The surface that the starting nanobody covered on bS20, a small ribosomal subunit protein from a Poribacteria bacterium, was largely helical. It ran from a stretch rich in basic side chains to a patch of valine, leucine and threonine.

The target had this sequence: MLRLSARRPEEKFSKGVFVLHRQSAKKHARADKAKRNRNRHRKATLRTVMKQAEIALAEGNVETAQELCRTTTSLLDRAASKGVIKKGTANRQKSRLISKLHALTAEAA

The nanobody began as follows: QVQLVESGGGSVQAGGSLRLSCAASGSTDDIIAMGWFRQAPGKEREGVAALFLAVGFRYYADSVKGRFTVSLDNAKNTVYLQMNSLKPEDTALYYCAALDPNGGDQLDPKNFAYWGQGTQVTVSA

Predicted structure:
Amino acid sequence: MLRLSARRPEEKFSKGVFVLHRQSAKKHARADKAKRNRNRHRKATLRTVMKQAEIALAEGNVETAQELCRTTTSLLDRAASKGVIKKGTANRQKSRLISKLHALTAEAA
Amino acid sequence: QVQLVESGGGSVQAGGSLRLSCAASGSTDDIIAMGWFRQAPGKEREGVAALFLAVGFRYYADSVKGRFTVSLDNAKNTVYLQMNSLKPEDTALYYCAALDPNGGDQLDPKNFAYWGQGTQVTVSA
Repeated sequence: MLRLSARRPEEKFSKGVFVLHRQSAKKHARADKAKRNRNRHRKATLRTVMKQAEIALAEGNVETAQELCRTTTSLLDRAASKGVIKKGTANRQKSRLISKLHALTAEAA
Repeated sequence: QVQLVESGGGSVQAGGSLRLSCAASGSTDDIIAMGWFRQAPGKEREGVAALFLAVGFRYYADSVKGRFTVSLDNAKNTVYLQMNSLKPEDTALYYCAALDPNGGDQLDPKNFAYWGQGTQVTVSA
């Protein structure tokens, strides 16, 4: 059974009338929204997969932790190459996860 | 909005196989994961399997590991659950669900924003 760690969406809507005055402004607004949605999707995927990796490490599930750490490493590298997170952040998080995995696999071996 | 439609349920003897399908339509670009849940009479809905769409990572409940496989047909926006070596304990109503970026960071039923109507699977001894 998967463990619950809820993070509620924030309310971010205003009730104001949204009006675009020019077609180029409409085009930029749609393109900017699409980019924000893609980045939100990448961040949410990374956040969720990393959480599952931490859960597997904490539970001592070696096989699942190995798979999730590999997946998380790939996601961190992709996120850094696309500018979603800094390279330094990606490297620190990979190193932290890999250290935990090595400790777990050394103990289970 | 996203619509999910399950199909492929039915009755089968223990040891048999079924393949469930979940077709997704609508605003599917936001979906980060799709999952299968099941609910037996008198029990709480439980997770069976999940697939992260961008990376293809697959999760399975311990009770179905090695017997069930989740997969994706991107061209059809359809997720499959191949169920092999079925047991009477697998009898349940099976639901397809989708997780969007506003969900929590765990694969818990209450974090999934979109749900199908369910398809019945019955496994007789």

Residues are numbered sequentially along each chain, not by an antibody convention. Every structure and every change in binding described here was computed, and none was checked by measurement.

The first round paired V55S in CDR2 with N111Y in CDR3. The binder's Val55 had rested against target Leu75, while Asn111 had no steady partner. By the model's reckoning, the variant was a weaker binder than the starting design, which was kept. It had no reliable pose. Serine may have been too small and polar for a leucine neighbour, but the tyrosine could also have been responsible.

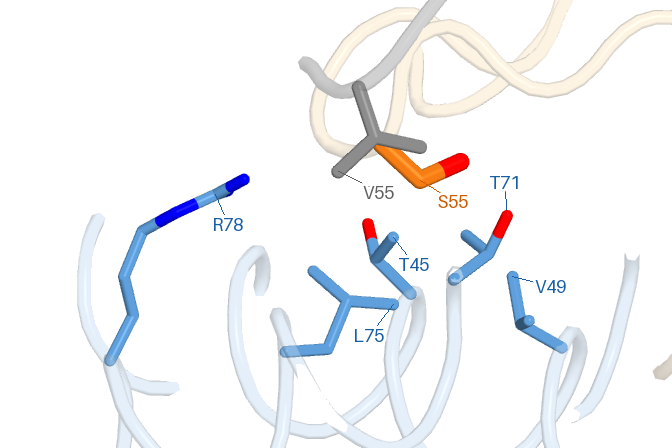
V55S laid onto the earlier pose, with the old side chain gray, the new one orange, and target residues including Val49 and Leu75 blue. Each close-up shows one of several predicted models, with close polar atoms joined by dashes; the description keeps to bonds found in a majority of the models.

The second round returned to the valine beside target Leu75 with V55I alone. The predicted affinity came out ahead, and this became the best design so far. The pose shifted, and the isoleucine touched target Thr45 as well as Leu75. Its extra carbon probably extended the nonpolar contact while preserving valine's branched shape.

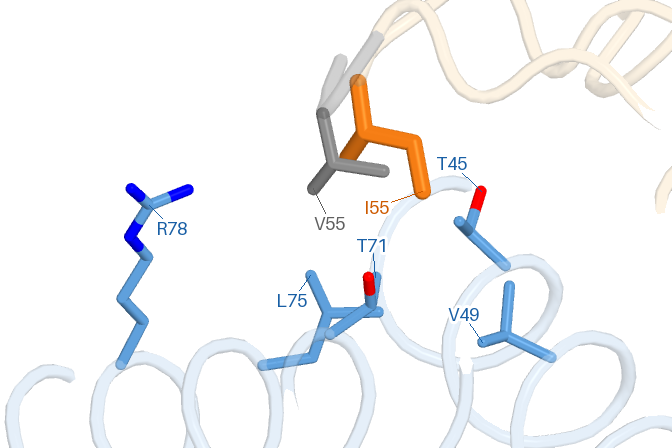
V55I with target Thr45, Val49 and Leu75.

Round three made the substitution L107F in CDR3, where the binder's leucine lay against target Gln52. Predicted binding suffered, and leucine stayed. The variant could not be placed with confidence, but a rigid aromatic ring may have fitted this site less well.

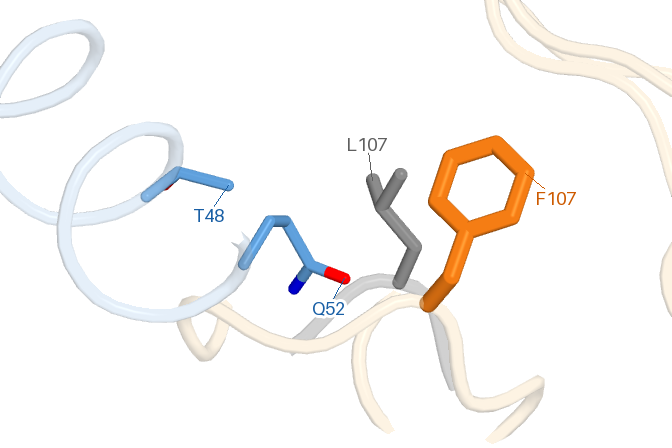
L107F laid onto the earlier pose, with target Thr48 and Gln52.

In round four, L107V replaced the same leucine next to target Gln52. The model rated this variant a far weaker binder than the best design so far. No dependable pose emerged. Valine is shorter and branches closer to the backbone, so it may have failed to reach the surface that leucine covered.

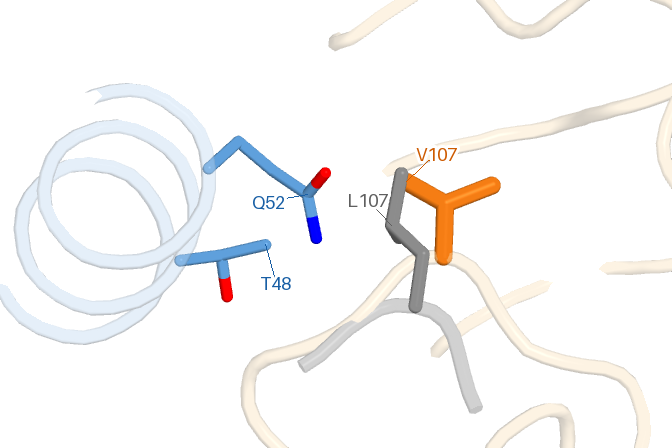
L107V with target Thr48 and Gln52.

Round five combined D29S and I32R in CDR1. The binder's Asp29 had only grazed target Asn37 and His41, whereas Ile32 sat against His41 and Ala44. The computed affinity fell far behind, and neither substitution was kept. The pose was uncertain. Removing an acid and adding a base plausibly disfavored this positively charged region, and the isoleucine's packing may have been missed too, though these effects could not be separated.

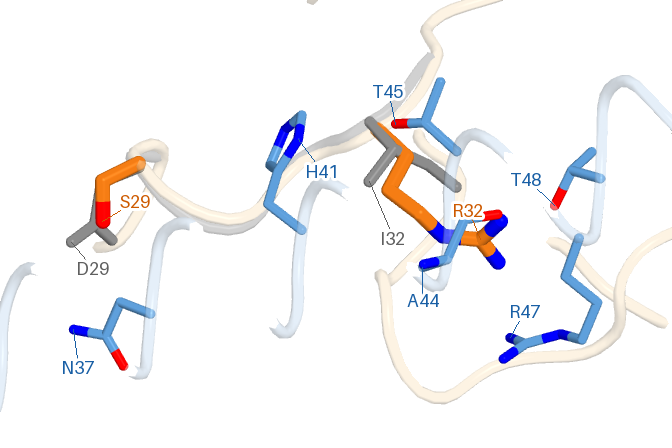
I32R and D29S laid onto the earlier pose, with target Asn37, His41 and Ala44.

Round six tried L107I, exchanging the binder's leucine at target Gln52 for its isomer. Binding was predicted to suffer, so leucine remained. Although no secure pose was found, the comparison suggested that shape mattered here, since the two residues share their size and hydrophobic character but branch at different carbons.

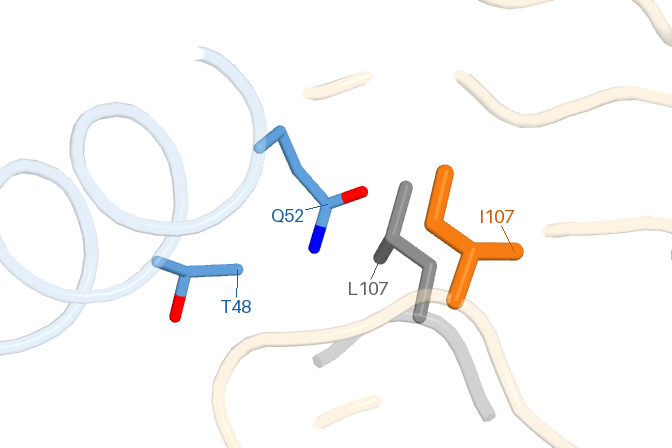
L107I laid onto the earlier pose, with target Thr48 and Gln52.

Round seven introduced Y59K in CDR2, whose tyrosine now leaned on target Thr64. By the model's reckoning, the variant was a much weaker binder, and it was set aside. Its placement was unreliable. A flexible lysine lacks the broad face of an aromatic ring, and its charge may have been unwelcome on so basic a protein.

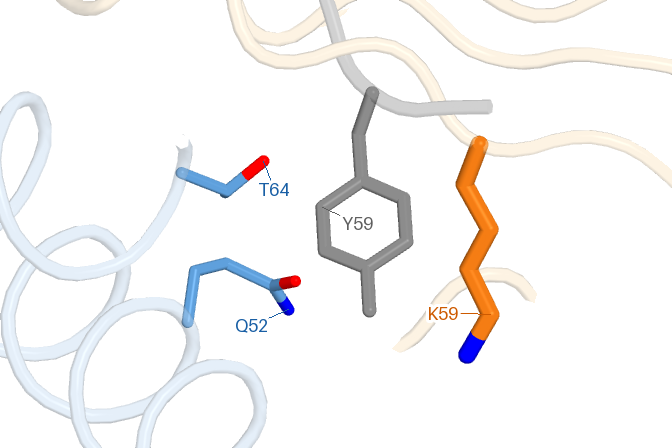
Y59K with target Gln52 and Thr64.

Round eight made D105I in CDR3. The binder's aspartate had lain against target Arg47 and Lys51, with a backbone hydrogen bond to Gln52. The predicted affinity came out far behind that of the best design so far, and the model settled on no convincing pose. A bulky, branched hydrophobe may have been hard to accommodate where the loop ran close to these charged residues.

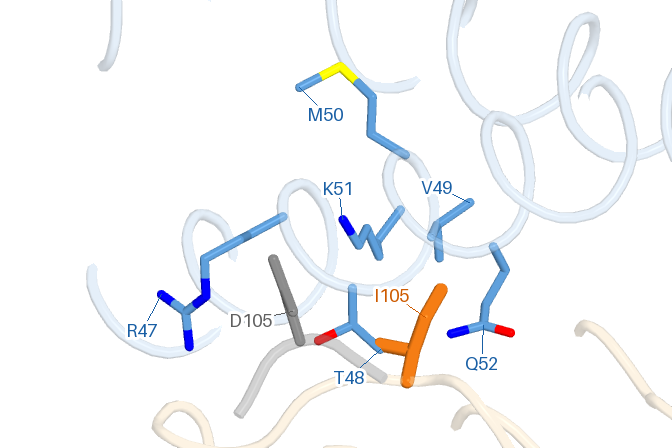
D105I laid onto the earlier pose, with target Arg47, Lys51 and Gln52.

In round nine, I32A shortened the binder side chain that touched target His41 and Ala44. Modelled binding suffered severely, and isoleucine was retained. There was no trustworthy pose to inspect, but a lone methyl group would probably have left much of that contact surface uncovered.

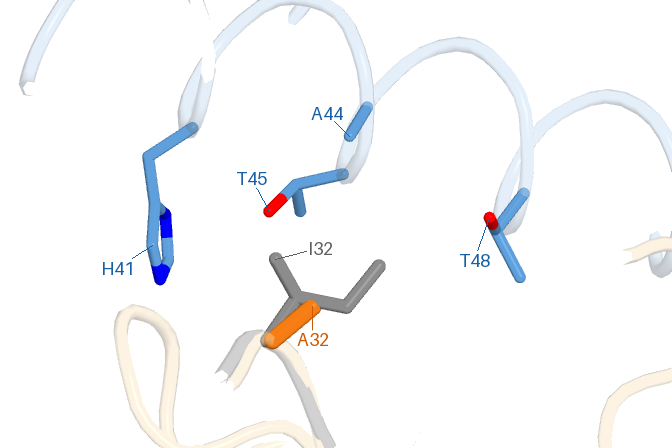
I32A laid onto the earlier pose, with target His41 and Ala44.

Round ten put I32P at the same binder position, opposite target His41 and Ala44. The model judged this a far weaker binder, again without a clear pose, and it was dropped. Proline offers less reach and constrains the backbone. Taken with the arginine and alanine variants, the result suggested a need for a substantial nonpolar side chain.

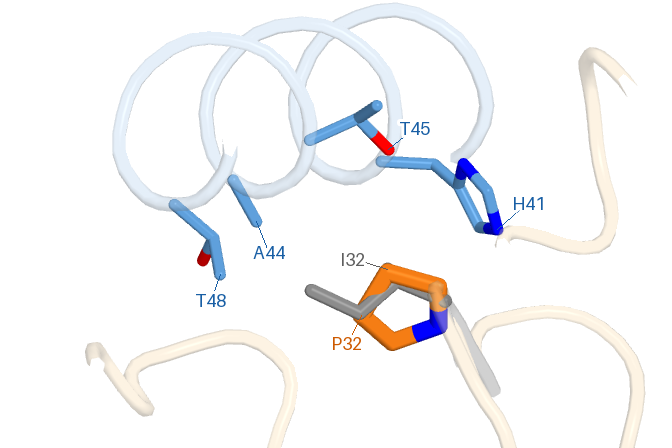
I32P laid onto the earlier pose, with target His41 and Ala44.

Round eleven tested F57L in CDR2, where the binder's phenylalanine pressed on target Leu68. The calculated affinity came out behind, and phenylalanine stayed. The pose remained in doubt. Leucine preserved the hydrophobic character, so the likely shortfall lay in losing the larger, flatter ring.

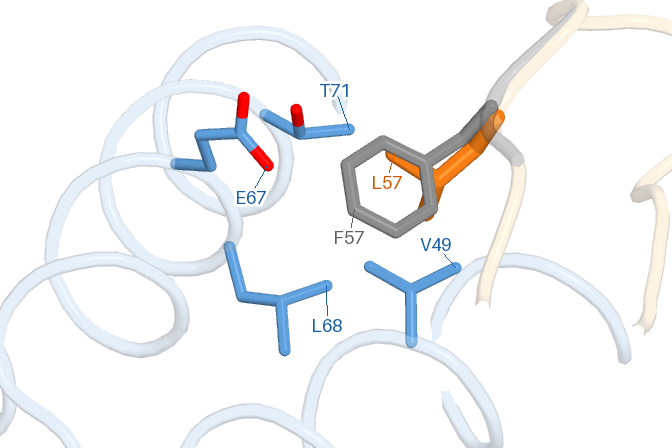
F57L laid onto the earlier pose, with target Glu67, Leu68 and Thr71.

Round twelve brought A54N to CDR2, at an alanine with no consistent target contact. Predicted binding improved, and the variant, now carrying V55I and A54N, became the best design so far. The asparagine packed against target Thr45 and formed a hydrogen bond with it. The pose shifted, and the binder's Asp105 lost its backbone bond to target Gln52. The gain probably came from an amide reaching a polar partner that alanine could not, although the rearrangement may have contributed.

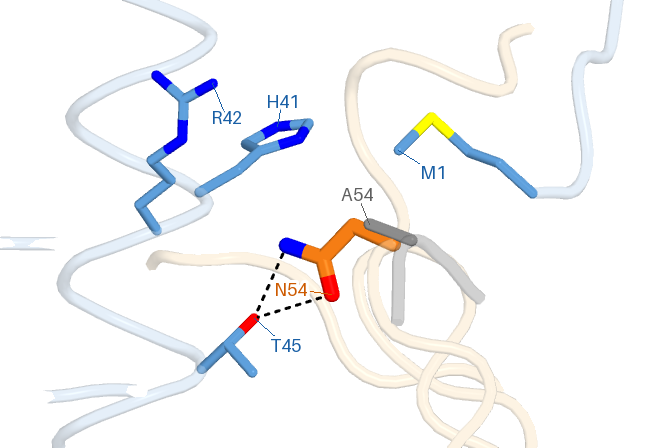
A54N with target His41, Arg42 and Thr45, the old binder laid onto the new pose.

Round thirteen joined S27T in CDR1 to L107F. The binder's Ser27 had no lasting contact, while Leu107 by now touched both target Thr48 and Gln52. By the model's reckoning, the pair made a weaker binder, and neither was adopted. Thr27 also stayed off the target, and Phe107 kept the contact with Gln52 but lost Thr48. That loss was the likelier cause, consistent with the earlier result for L107F alone.

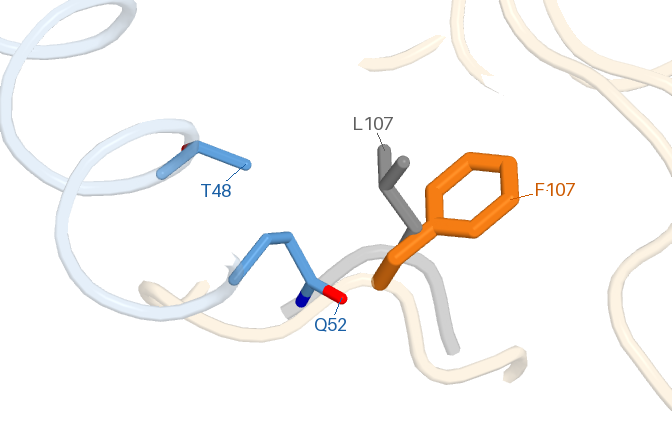
L107F with target Thr48 and Gln52.

Round fourteen coupled F52Q in CDR2 with P101K in CDR3. The binder's Phe52 had covered target Thr45, Thr48 and Val49. Its Pro101 had touched target Arg40 and His41 and made a backbone hydrogen bond to Arg47. The predicted affinity dropped far behind, and the pair was discarded. No pose was convincing. Either a polar amide on the nonpolar patch or a lysine near the arginines could have accounted for the decline.

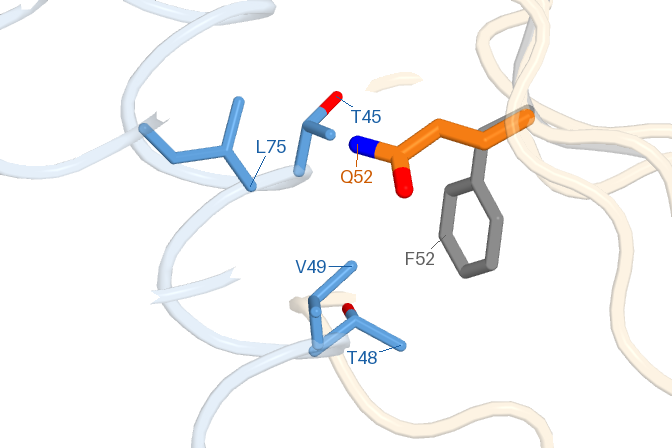
F52Q laid onto the earlier pose, with target Thr45, Thr48 and Val49.

Round fifteen combined P101A and D105G in CDR3. The proline had engaged target Arg40, His41 and Arg47, and the aspartate had rested on Arg47 and Lys51. Computed binding improved, and both substitutions entered the best design so far. Ala101 still packed against Arg40 and His41 but lacked the backbone bond to Arg47, while Gly105 formed one to target Thr48. The binder's Asn102 gained a hydrogen bond to Arg40 and its Leu107 a backbone bond to Gln52, although Asn54 lost its bond to Thr45. Smaller, less restrictive residues may have let the loop settle along the helix, but neither substitution could be credited separately.

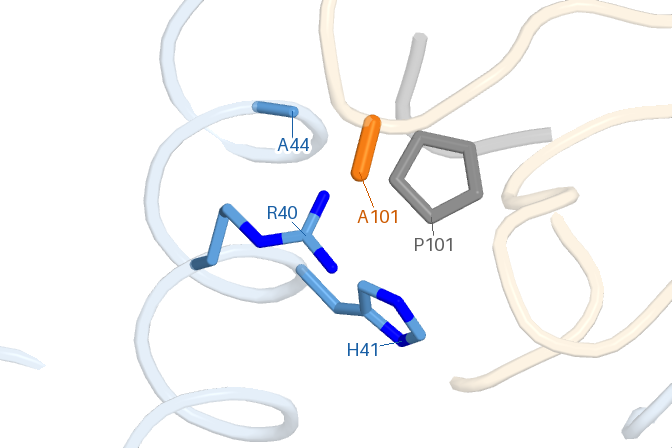
P101A with target Arg40, His41 and Ala44.

Round sixteen paired F52V with L53W in CDR2. The binder's Phe52 lay on target Thr48 and Val49, and Leu53 had no regular contact. The model made this a far weaker binder, and the design stood unchanged. With no reliable pose, the cause was unclear: valine may have underfilled the ring's place, or tryptophan may have crowded the loop. Both variants lacking Phe52 had fared poorly in the predictions, but each carried a second substitution.

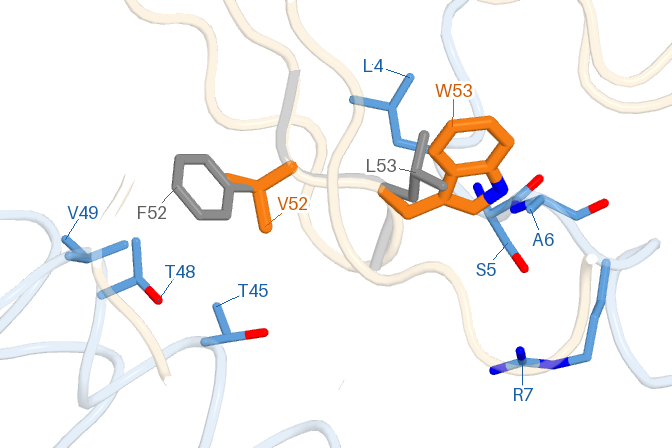
F52V and L53W laid onto the earlier pose, with target Thr45, Thr48 and Val49.

Round seventeen made G105A, adding a methyl group to the binder residue whose backbone bonded to target Thr48. The predicted affinity came out behind, and glycine was kept. Alanine preserved that bond and touched target Arg47, and the binder's Asn54 regained its bond to Thr45. However, Ala101 lost contact with target Arg40, and the binder's Gly103 lost a backbone bond to Arg47. Even a methyl group apparently disturbed the loop, in keeping with the earlier result for isoleucine.

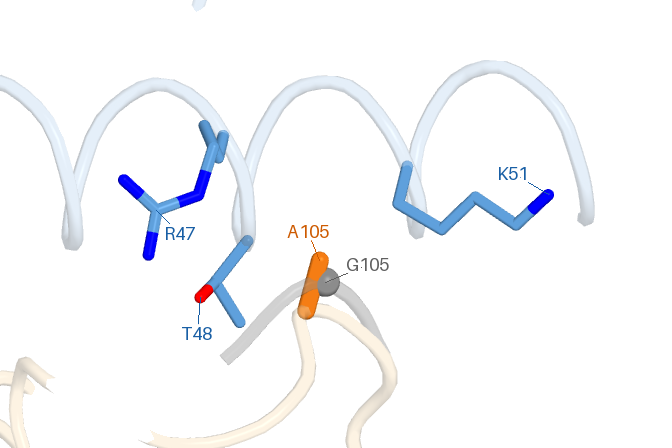
G105A with target Arg47, Thr48 and Lys51.

The best design overall was that of round fifteen, carrying A54N, V55I, P101A and D105G. It was predicted to bind far better than the starting nanobody, with moderate confidence in the modelled interface.

Its sequence was: QVQLVESGGGSVQAGGSLRLSCAASGSTDDIIAMGWFRQAPGKEREGVAALFLNIGFRYYADSVKGRFTVSLDNAKNTVYLQMNSLKPEDTALYYCAALDANGGGQLDPKNFAYWGQGTQVTVSA

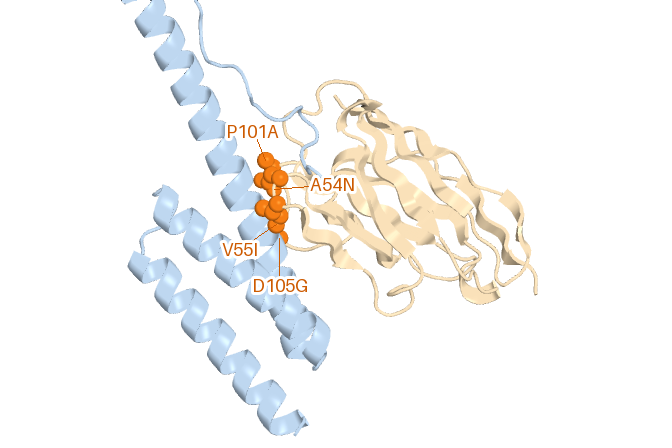
The whole final complex, with the target pale blue, the binder pale orange and side chains that differ from the start as orange spheres.

The predictions favored a binder that met the target's nonpolar patches with well-fitted hydrophobic side chains. These were Ile32 against target His41 and Ala44, Phe52 on Thr48 and Val49, the binder's Ile55 on Thr45 and Leu75, and aromatic rings at binder positions 57 and 59 over Leu68. At binder position 107, against target Thr48 and Gln52, leucine was preferred to every alternative tried. Asparagine was favored over alanine at binder position 54, although its bond to Thr45 did not persist.

Along the basic stretch, the predictions favored small residues at binder positions 101 and 105, with CDR3 making backbone hydrogen bonds to target Arg47, Thr48 and Gln52. The binder's Asn102 bonded to target Arg40, as did Asp30 through a salt bridge that no substitution tested. The changes to avoid, by these calculations, were shrinking the hydrophobic anchors, replacing Gly105 with a nonpolar side chain, and probably bringing more positive charge to an already basic target.